The target was the coiled coils domain protein from Faustovirus: MSFINRLPILVDNIRKLNDHINATRAIISDITQQIRDNPDAATELLRDLPVEVATLIEQAKARIEETINAYS

The starting binder was a nanobody, numbered sequentially along its chain: QVQLQESGGGLVQPGGSLRLSCIASGRTSSIVALGWFRQVPGKERTFVSGIFVKGGSTYYVNSVKGRFTISRDRAKNTVYLQMNSLKPEDTAVYYCAALTSDSPDFYWGQGTQVTVSS

Predicted structure:
Amino acid sequence: MSFINRLPILVDNIRKLNDHINATRAIISDITQQIRDNPDAATELLRDLPVEVATLIEQAKARIEETINAYS
Amino acid sequence: QVQLQESGGGLVQPGGSLRLSCIASGRTSSIVALGWFRQVPGKERTFVSGIFVKGGSTYYVNSVKGRFTISRDRAKNTVYLQMNSLKPEDTAVYYCAALTSDSPDFYWGQGTQVTVSS
């Protein structure tokens, strides 16, 4: 498959990856602000943080892998 | 395997309010989070708010904090976005999104237009 035929697939995968990155950046920024606004809530906010962030990161990794596999 | 349907968009004056709804159907047990993105023509789609099913944690982009409230009705598989104190910069197509455990792709609704204009 020529590069021209693969370009729409690559652009689409980058757009999907950007959705994940945009959400992750916004959520991390909001967590930082929530802790700044109410430090006593930090323990509860951080209890779920690794799972929520890890889920978004794992989805972004899967998107990267799909992009790589489309060039294989 | 998840279908999403938004409703509640419309035309409103600055300072007004709207309530968006999104009903999820299909393999809803795989949903990890529900949320809202918005998109202005010619720009990338950006995160607005989300709610994670486990724990019920909610998150907001800074520009909407204090004005928008996300909530969920578990019994109806529905997520809501209460939008108060609307500004012209909130004008966009709002998309419901689902993050699931079984796919790297978000599932998306078809979008609902919100227009804030005098």
């Amino acid at each position: 498959m020529s590069f021209i035929n693969r370009l729409p697939i690559l652009v689409d995968n980058i757009r999907k990856l950007n959705d994940h990155i945009n959400a992750t950046r916004a959520i991390i920024s909001d967590i930082t602000q929530q802790i700044r606004d109410n430090p006593d809530a930090a323990t509860e906010l951080l209890r779920d943080l690794p799972v929520e962030v890890a889920t978004l990161i794992e989805q972004a990794k899967a998107r990267i892998e799909e992009t790589i596999n489309a060039y294989s | 395997q998840v279908q999403l349907q938004e409703s509640g968009g419309g035309l409103v004056q600055p300072g007004g309010s709207l309530r968006l709804s999104c009903i999820a159907s299909g393999r809803t047990s795989s949903i990890v989070a529900l949320g809202w993105f918005r998109q202005v023509p010619g720009k990338e789609r950006t995160f607005v708010s989300g709610i994670f099913v486990k724990g019920g944690s909610t998150y907001y982009v800074n520009s909407v904090k204090g004005r928008f409230t996300i909530s969920r009705d578990r019994a109806k598989n529905t997520v809501y976005l209460q939008m108060n104190s609307l500004k012209p910069e909130d004008t966009a197509v709002y998309y419901c999104a689902a993050l699931t455990s079984d796919s790297p792709d978000f599932y998306w609704g078809q979008g609902t237009q919100v227009t804030v204009s005098s």

Every structure and binding effect described here was predicted by computation, and none was measured.

## Design 1

We begin with three edits to the binder, S57A, L99S and F106Q, which together came out far behind the starting design in the prediction. The binder's Ser57, in CDR2, had hydrogen-bonded to target Glu52. In CDR3, Leu99 had rested against the target's Thr55, Leu56 and Gln59, and Phe106 against its Asp19 and His20. The variant could not be placed reliably on the target. Removing a hydroxyl and two hydrophobic side chains plausibly cost too much, but we cannot divide the blame.

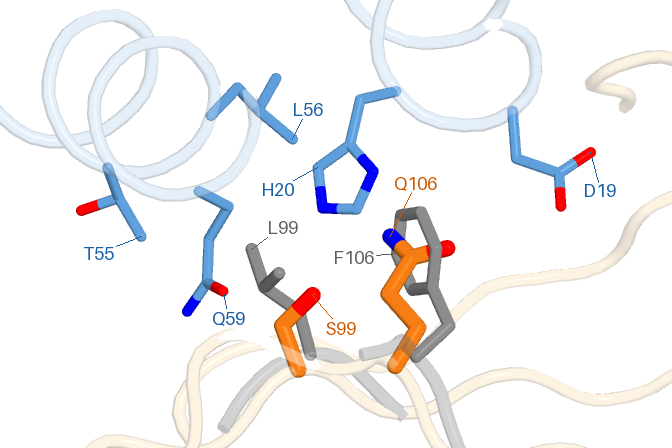
L99S and F106Q laid onto the earlier pose, with old side chains gray, new ones orange, and target Asp19, His20, Thr55, Leu56 and Gln59 blue. In every panel, a dashed line is a polar contact in that particular model; some don't hold up in repeat predictions, and the text doesn't count them.

## Design 2

With G55D, Y59F and D105N, again made on the starting design, predicted binding was much weaker. Binder Tyr59 had contacted target Ile27, Asp30 and Ile31 and hydrogen-bonded to target Glu52, while binder Asp105 had formed salt bridges with target Lys16 and Arg63. No dependable pose emerged. The missing hydroxyl may have mattered, as may a new negative charge where binder Gly55 had grazed target Asp48.

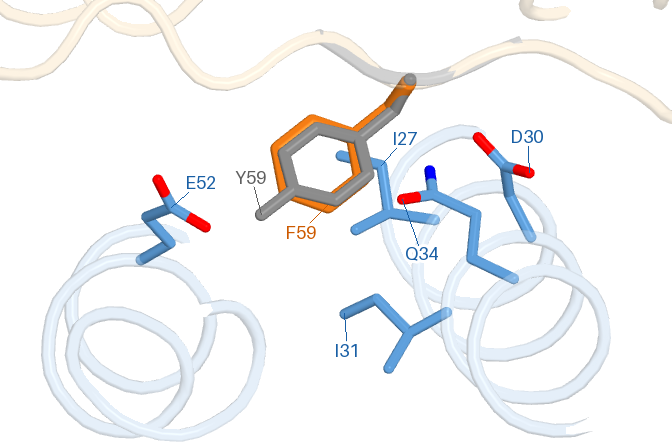
Y59F overlaid on the earlier pose, beside target Ile27, Asp30, Ile31 and Glu52.

## Design 3

P104A, in CDR3, left predicted binding about the same. Alanine kept the proline's contact with target Ala62 but lost its backbone hydrogen bond to target His20, while binder Asp105 gained packing against target Lys16. Those changes may have balanced out, and the edit was not kept.

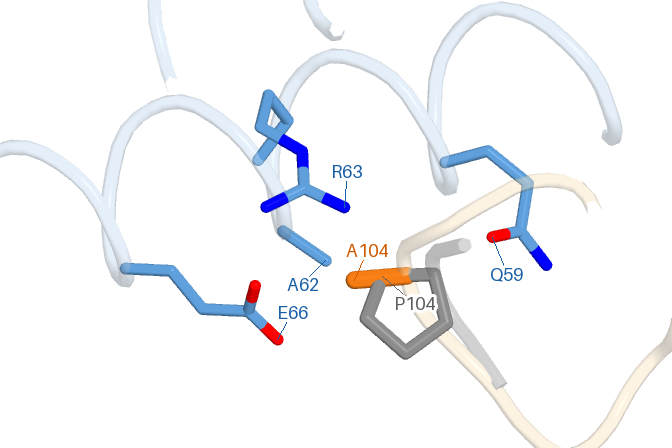
P104A with target Gln59, Ala62, Arg63 and Glu66.

## Design 4

F52I, L99V and F106L brought a large predicted loss. The binder's Phe52, in CDR2, had lain against target Ile27 and Glu52, and its Leu99 and Phe106 had supplied the CDR3 packing we met earlier. Notice that all three replacements stayed hydrophobic, yet no convincing complex formed in the model. Size and shape probably mattered at one or more of these positions.

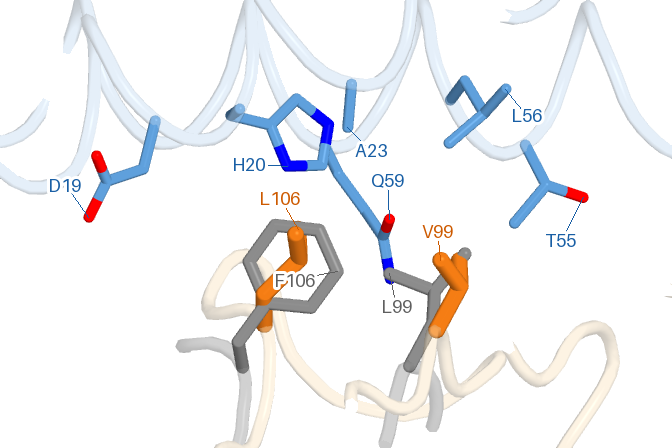
L99V and F106L among target Asp19, His20, Thr55, Leu56 and Gln59.

## Design 5

G55R, in CDR2, came out level with the starting design in the prediction. Where glycine had only brushed target Asp48, arginine leaned on it and formed a salt bridge. It also came close to the target's positively charged Arg47, so repulsion may have cancelled the attraction. The starting design remained the best design so far.

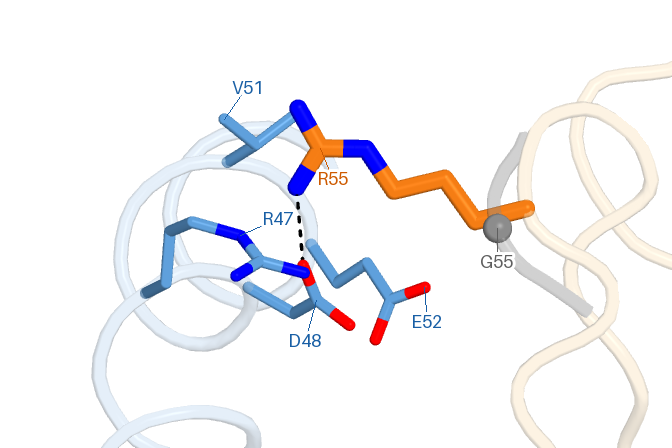
G55R near target Arg47, Asp48, Val51 and Glu52.

## Design 6

Under F52H, Y59L and P104L, the modelled interface deteriorated sharply. The binder's Phe52 and Tyr59 had both touched target Ile27 and Glu52, and its Pro104 had met target His20 and Ala62. With no trustworthy pose, we cannot say what the replacements did. Altering both CDR2 rings at once was one possible cause, since leucine could not supply tyrosine's side-chain hydrogen bond.

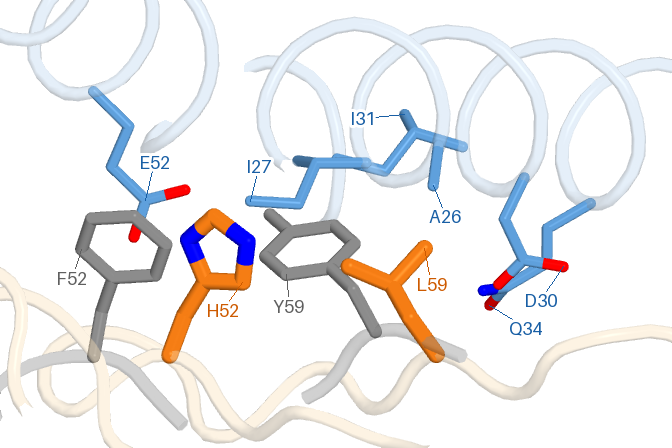
Y59L and F52H with target Ile27, Asp30, Ile31 and Glu52.

## Design 7

Next came F52Y alone, and the modelled interaction got stronger. Phenylalanine had packed against target Ile27 and Glu52. Tyrosine stayed against that glutamate and added a hydrogen bond to its backbone, though the contact with target Ile27 dropped away, as did a hydrogen bond between the binder's framework Glu44 and target Asn18. The new bond, presumably made through the added hydroxyl, seems to have outweighed both losses. F52Y was carried forward in the best design so far.

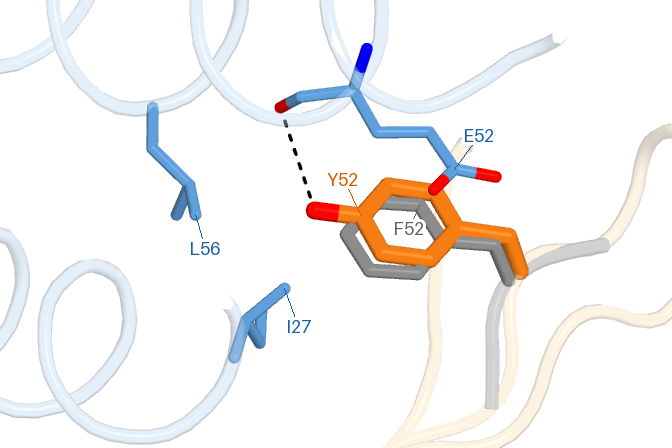
F52Y beside target Ile27, Glu52 and Leu56.

## Design 8

Adding S57G to that design made predicted binding weaker. Binder Ser57 had hydrogen-bonded to target Glu52, which glycine hardly reached. The lost bond offered the simplest explanation, although glycine may also have loosened the loop. Serine stayed.

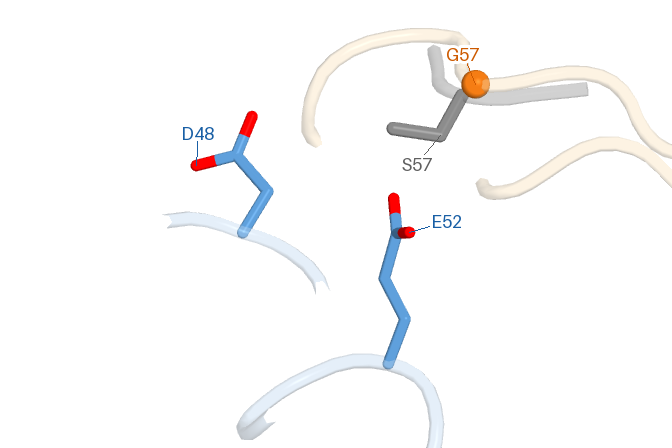
S57G with target Asp48 and Glu52.

## Design 9

V32T, Y59K and D105P fell far behind the best design so far in the prediction. Binder Val32, in CDR1, had only skimmed target Thr55. The other two had done more: binder Tyr59 had covered target Ile27 and Ile31 and bonded to target Glu52, and binder Asp105 had paired with target Arg63. The variant's placement was uncertain. A flexible lysine may have been a poor substitute for a ring, or proline may have distorted CDR3.

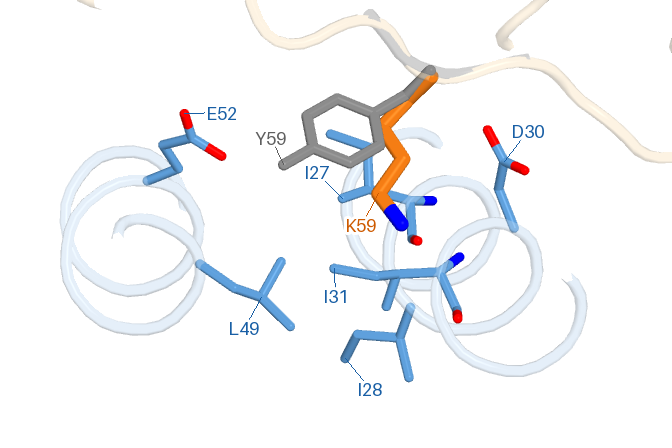
Y59K superimposed on the earlier pose, among target Ile27, Asp30, Ile31 and Glu52.

## Design 10

The modelled interaction got far weaker with G55L, T58S and F106P. In the best design so far, binder Gly55 had made no consistent contact, and binder Thr58 had only lightly touched target Asp30 and Gln34. Binder Phe106, however, had nestled against target Asp19, His20 and Leu56. That made proline the natural suspect, though three simultaneous edits and no reliable pose left the case unproven.

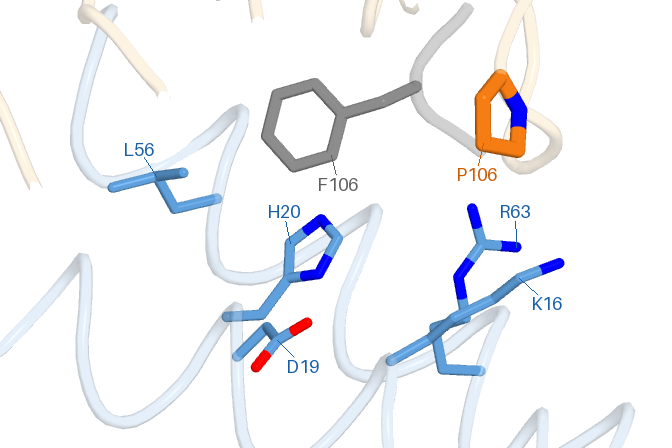
F106P with target Lys16, Asp19, His20, Leu56 and Arg63.

## Design 11

S57D produced a predicted loss. Aspartate gained a salt bridge to target Arg47, and binder Glu44 recovered its bond to target Asn18. But serine's hydrogen bond to target Glu52 gave way to simple packing, and the new negative charge sat close to both that glutamate and target Asp48. Taken with S57G, this suggested that the position suited a small, neutral hydrogen-bond donor.

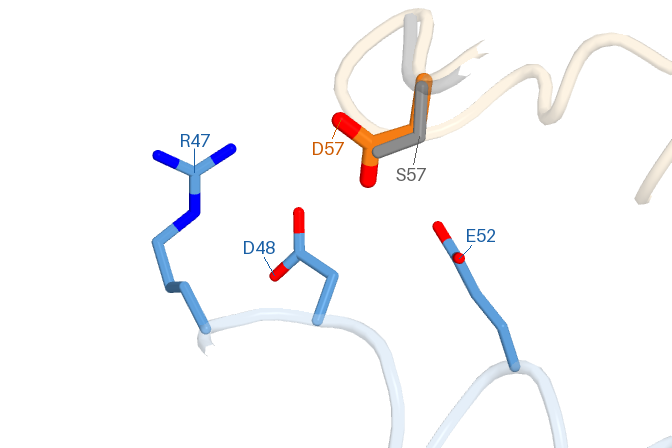
S57D near target Arg47, Asp48 and Glu52.

## Design 12

G55K, Y59H and D105N together came out ahead in the prediction. Binder Lys55 lay against target Asp48 and formed salt bridges with it and the target's Glu44, where glycine had held nothing steadily. Binder His59 preserved tyrosine's packing on target Ile27 and Ile31 and its hydrogen bond to target Glu52, and added packing and a hydrogen bond with target Asp30. Binder Asn105 traded the salt bridge with target Arg63 for a hydrogen bond. Elsewhere, binder Glu44 again bonded to target Asn18, and binder Tyr52 picked up target Ile27.

Lysine and histidine plausibly suited this acidic surface, but no edit was tested alone. D105N had also appeared in Design 2, with the opposite outcome, which shows how little a combination tells us about any one member. All three edits joined F52Y in the best design so far.

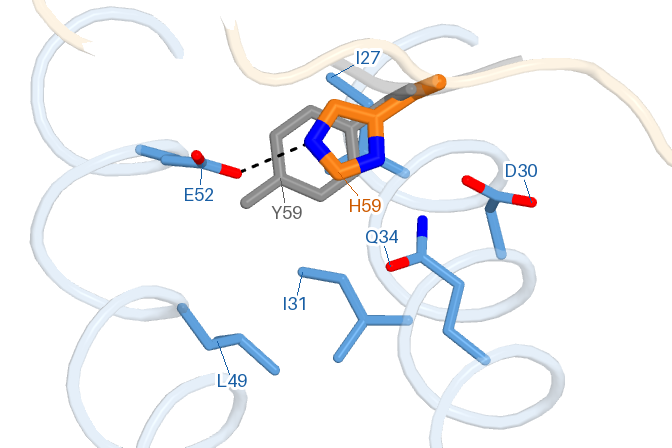
Y59H among target Ile27, Asp30, Ile31 and Glu52.

## Design 13

A single CDR3 edit, S103L, made predicted binding far weaker. Serine had hydrogen-bonded to target Gln59 through its backbone, and the leucine variant had no credible pose. Leucine has the same backbone groups, so the contacts did not explain the loss. Perhaps the loop needed a small or polar residue to hold its shape.

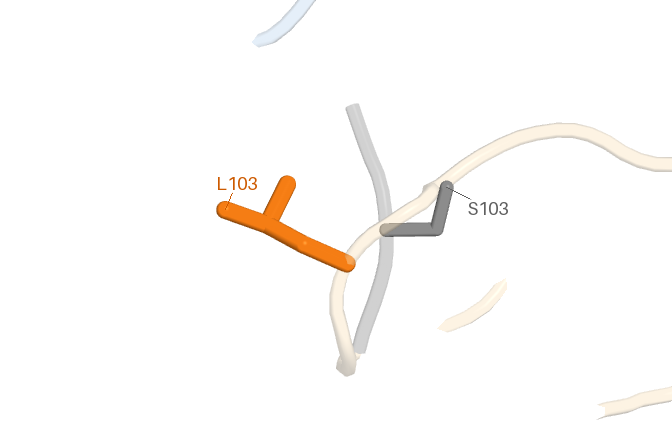
S103L laid onto the earlier pose, with no target residue near enough to draw.

## Design 14

With Y52G, the modelled interface deteriorated severely. Binder Tyr52 had pressed against target Ile27 and Glu52 and bonded to the latter's backbone. Glycine offered neither ring nor hydroxyl, and the binder could no longer be positioned with confidence. Because this edit came alone, we can assign the loss to this position, probably through missing contacts and perhaps added flexibility.

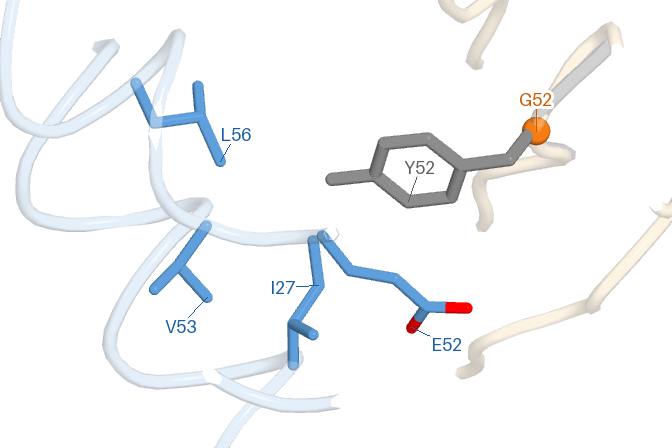
Y52G overlaid on the earlier pose, with target Ile27, Glu52, Val53 and Leu56.

## Design 15

A large predicted loss followed T58E, L99V and F106L. Binder Thr58 had scarcely touched target Asp30 and Gln34, whereas binder Leu99 had contacted target Thr55 and Leu56, and binder Phe106 target Asp19, His20 and Leu56. No reliable pose remained. L99V and F106L had also appeared together in Design 4, which raised suspicion of the smaller side chains, though a glutamate near target Asp30 could have contributed too.

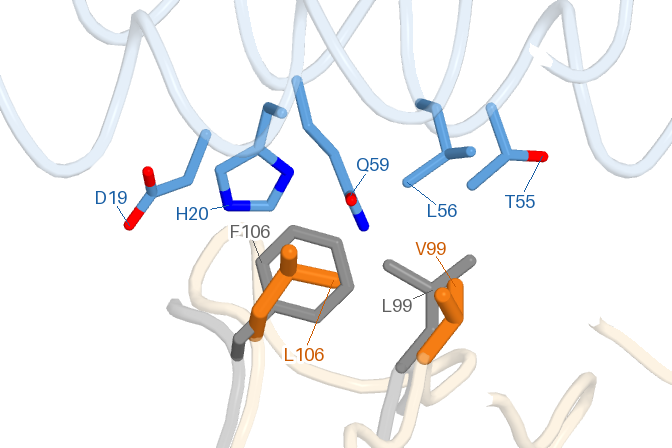
F106L and L99V beside target Asp19, His20, Thr55, Leu56 and Gln59.

## Design 16

P104Y came out behind in the prediction. Proline had made only glancing contact with target His20, Gln59, Ala62 and Arg63. Tyrosine settled against target Ala62 and made a backbone hydrogen bond to target Arg63, so the contacts did not account for the result. Fitting a bulky ring may have strained the loop, and proline was retained.

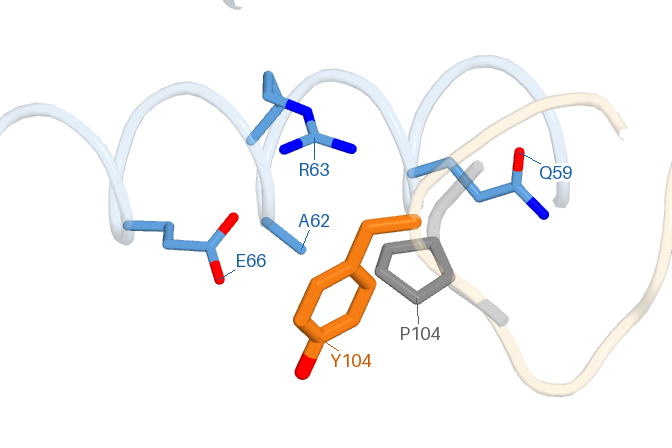
P104Y with target Gln59, Ala62, Arg63 and Glu66.

## What the predictions favored

The best design overall was Design 12, carrying F52Y, G55K, Y59H and D105N. Its interface was modelled with confidence, and its predicted binding was far stronger than that of the start.

Its sequence was: QVQLQESGGGLVQPGGSLRLSCIASGRTSSIVALGWFRQVPGKERTFVSGIYVKKGSTHYVNSVKGRFTISRDRAKNTVYLQMNSLKPEDTAVYYCAALTSDSPNFYWGQGTQVTVSS

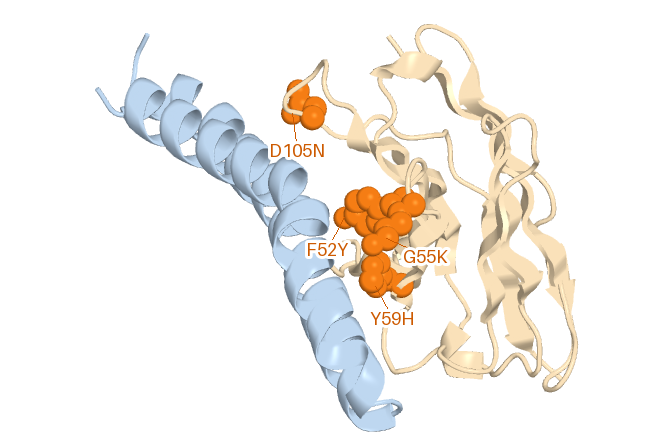
The whole final complex, with the target pale blue, the binder pale orange and the side chains changed from the start as orange spheres.

So what did this target want? Along its helices, the predictions favored a binder that combined hydrophobic packing with polar partners for acidic residues. The binder's framework supplied much of the interface, although edits never tested it. Its Phe37, Arg45 and Trp108 gathered around target Asp19, its Phe47 lay along target Asn22, Ala23, Ala26 and Ile27, and its Lys65 paired with target Asp30.

In the binder's CDR2, the predictions favored rings able to hydrogen-bond at positions 52 and 59, with a small neutral donor at 57, all engaging target Glu52. Single edits supported the binder's Tyr52 and Ser57. Its His59 was supported only in combination with its Lys55, facing target Glu44 and Asp48, and its Asn105, facing target Arg63. Elsewhere in CDR3, the favored design kept hydrophobic Leu99 and aromatic Phe106 around target Leu56, with backbone bonds from binder Thr100 and Ser103 to target Gln59.

The predictions argued against stripping the ring from binder position 52, putting glycine or a negative charge at 57, and adding bulk at 103 or 104. Less certainly, because those edits always came in groups, they also argued against shrinking the binder's side chains at 99 and 106 or giving up a hydrogen-bonding ring at 59.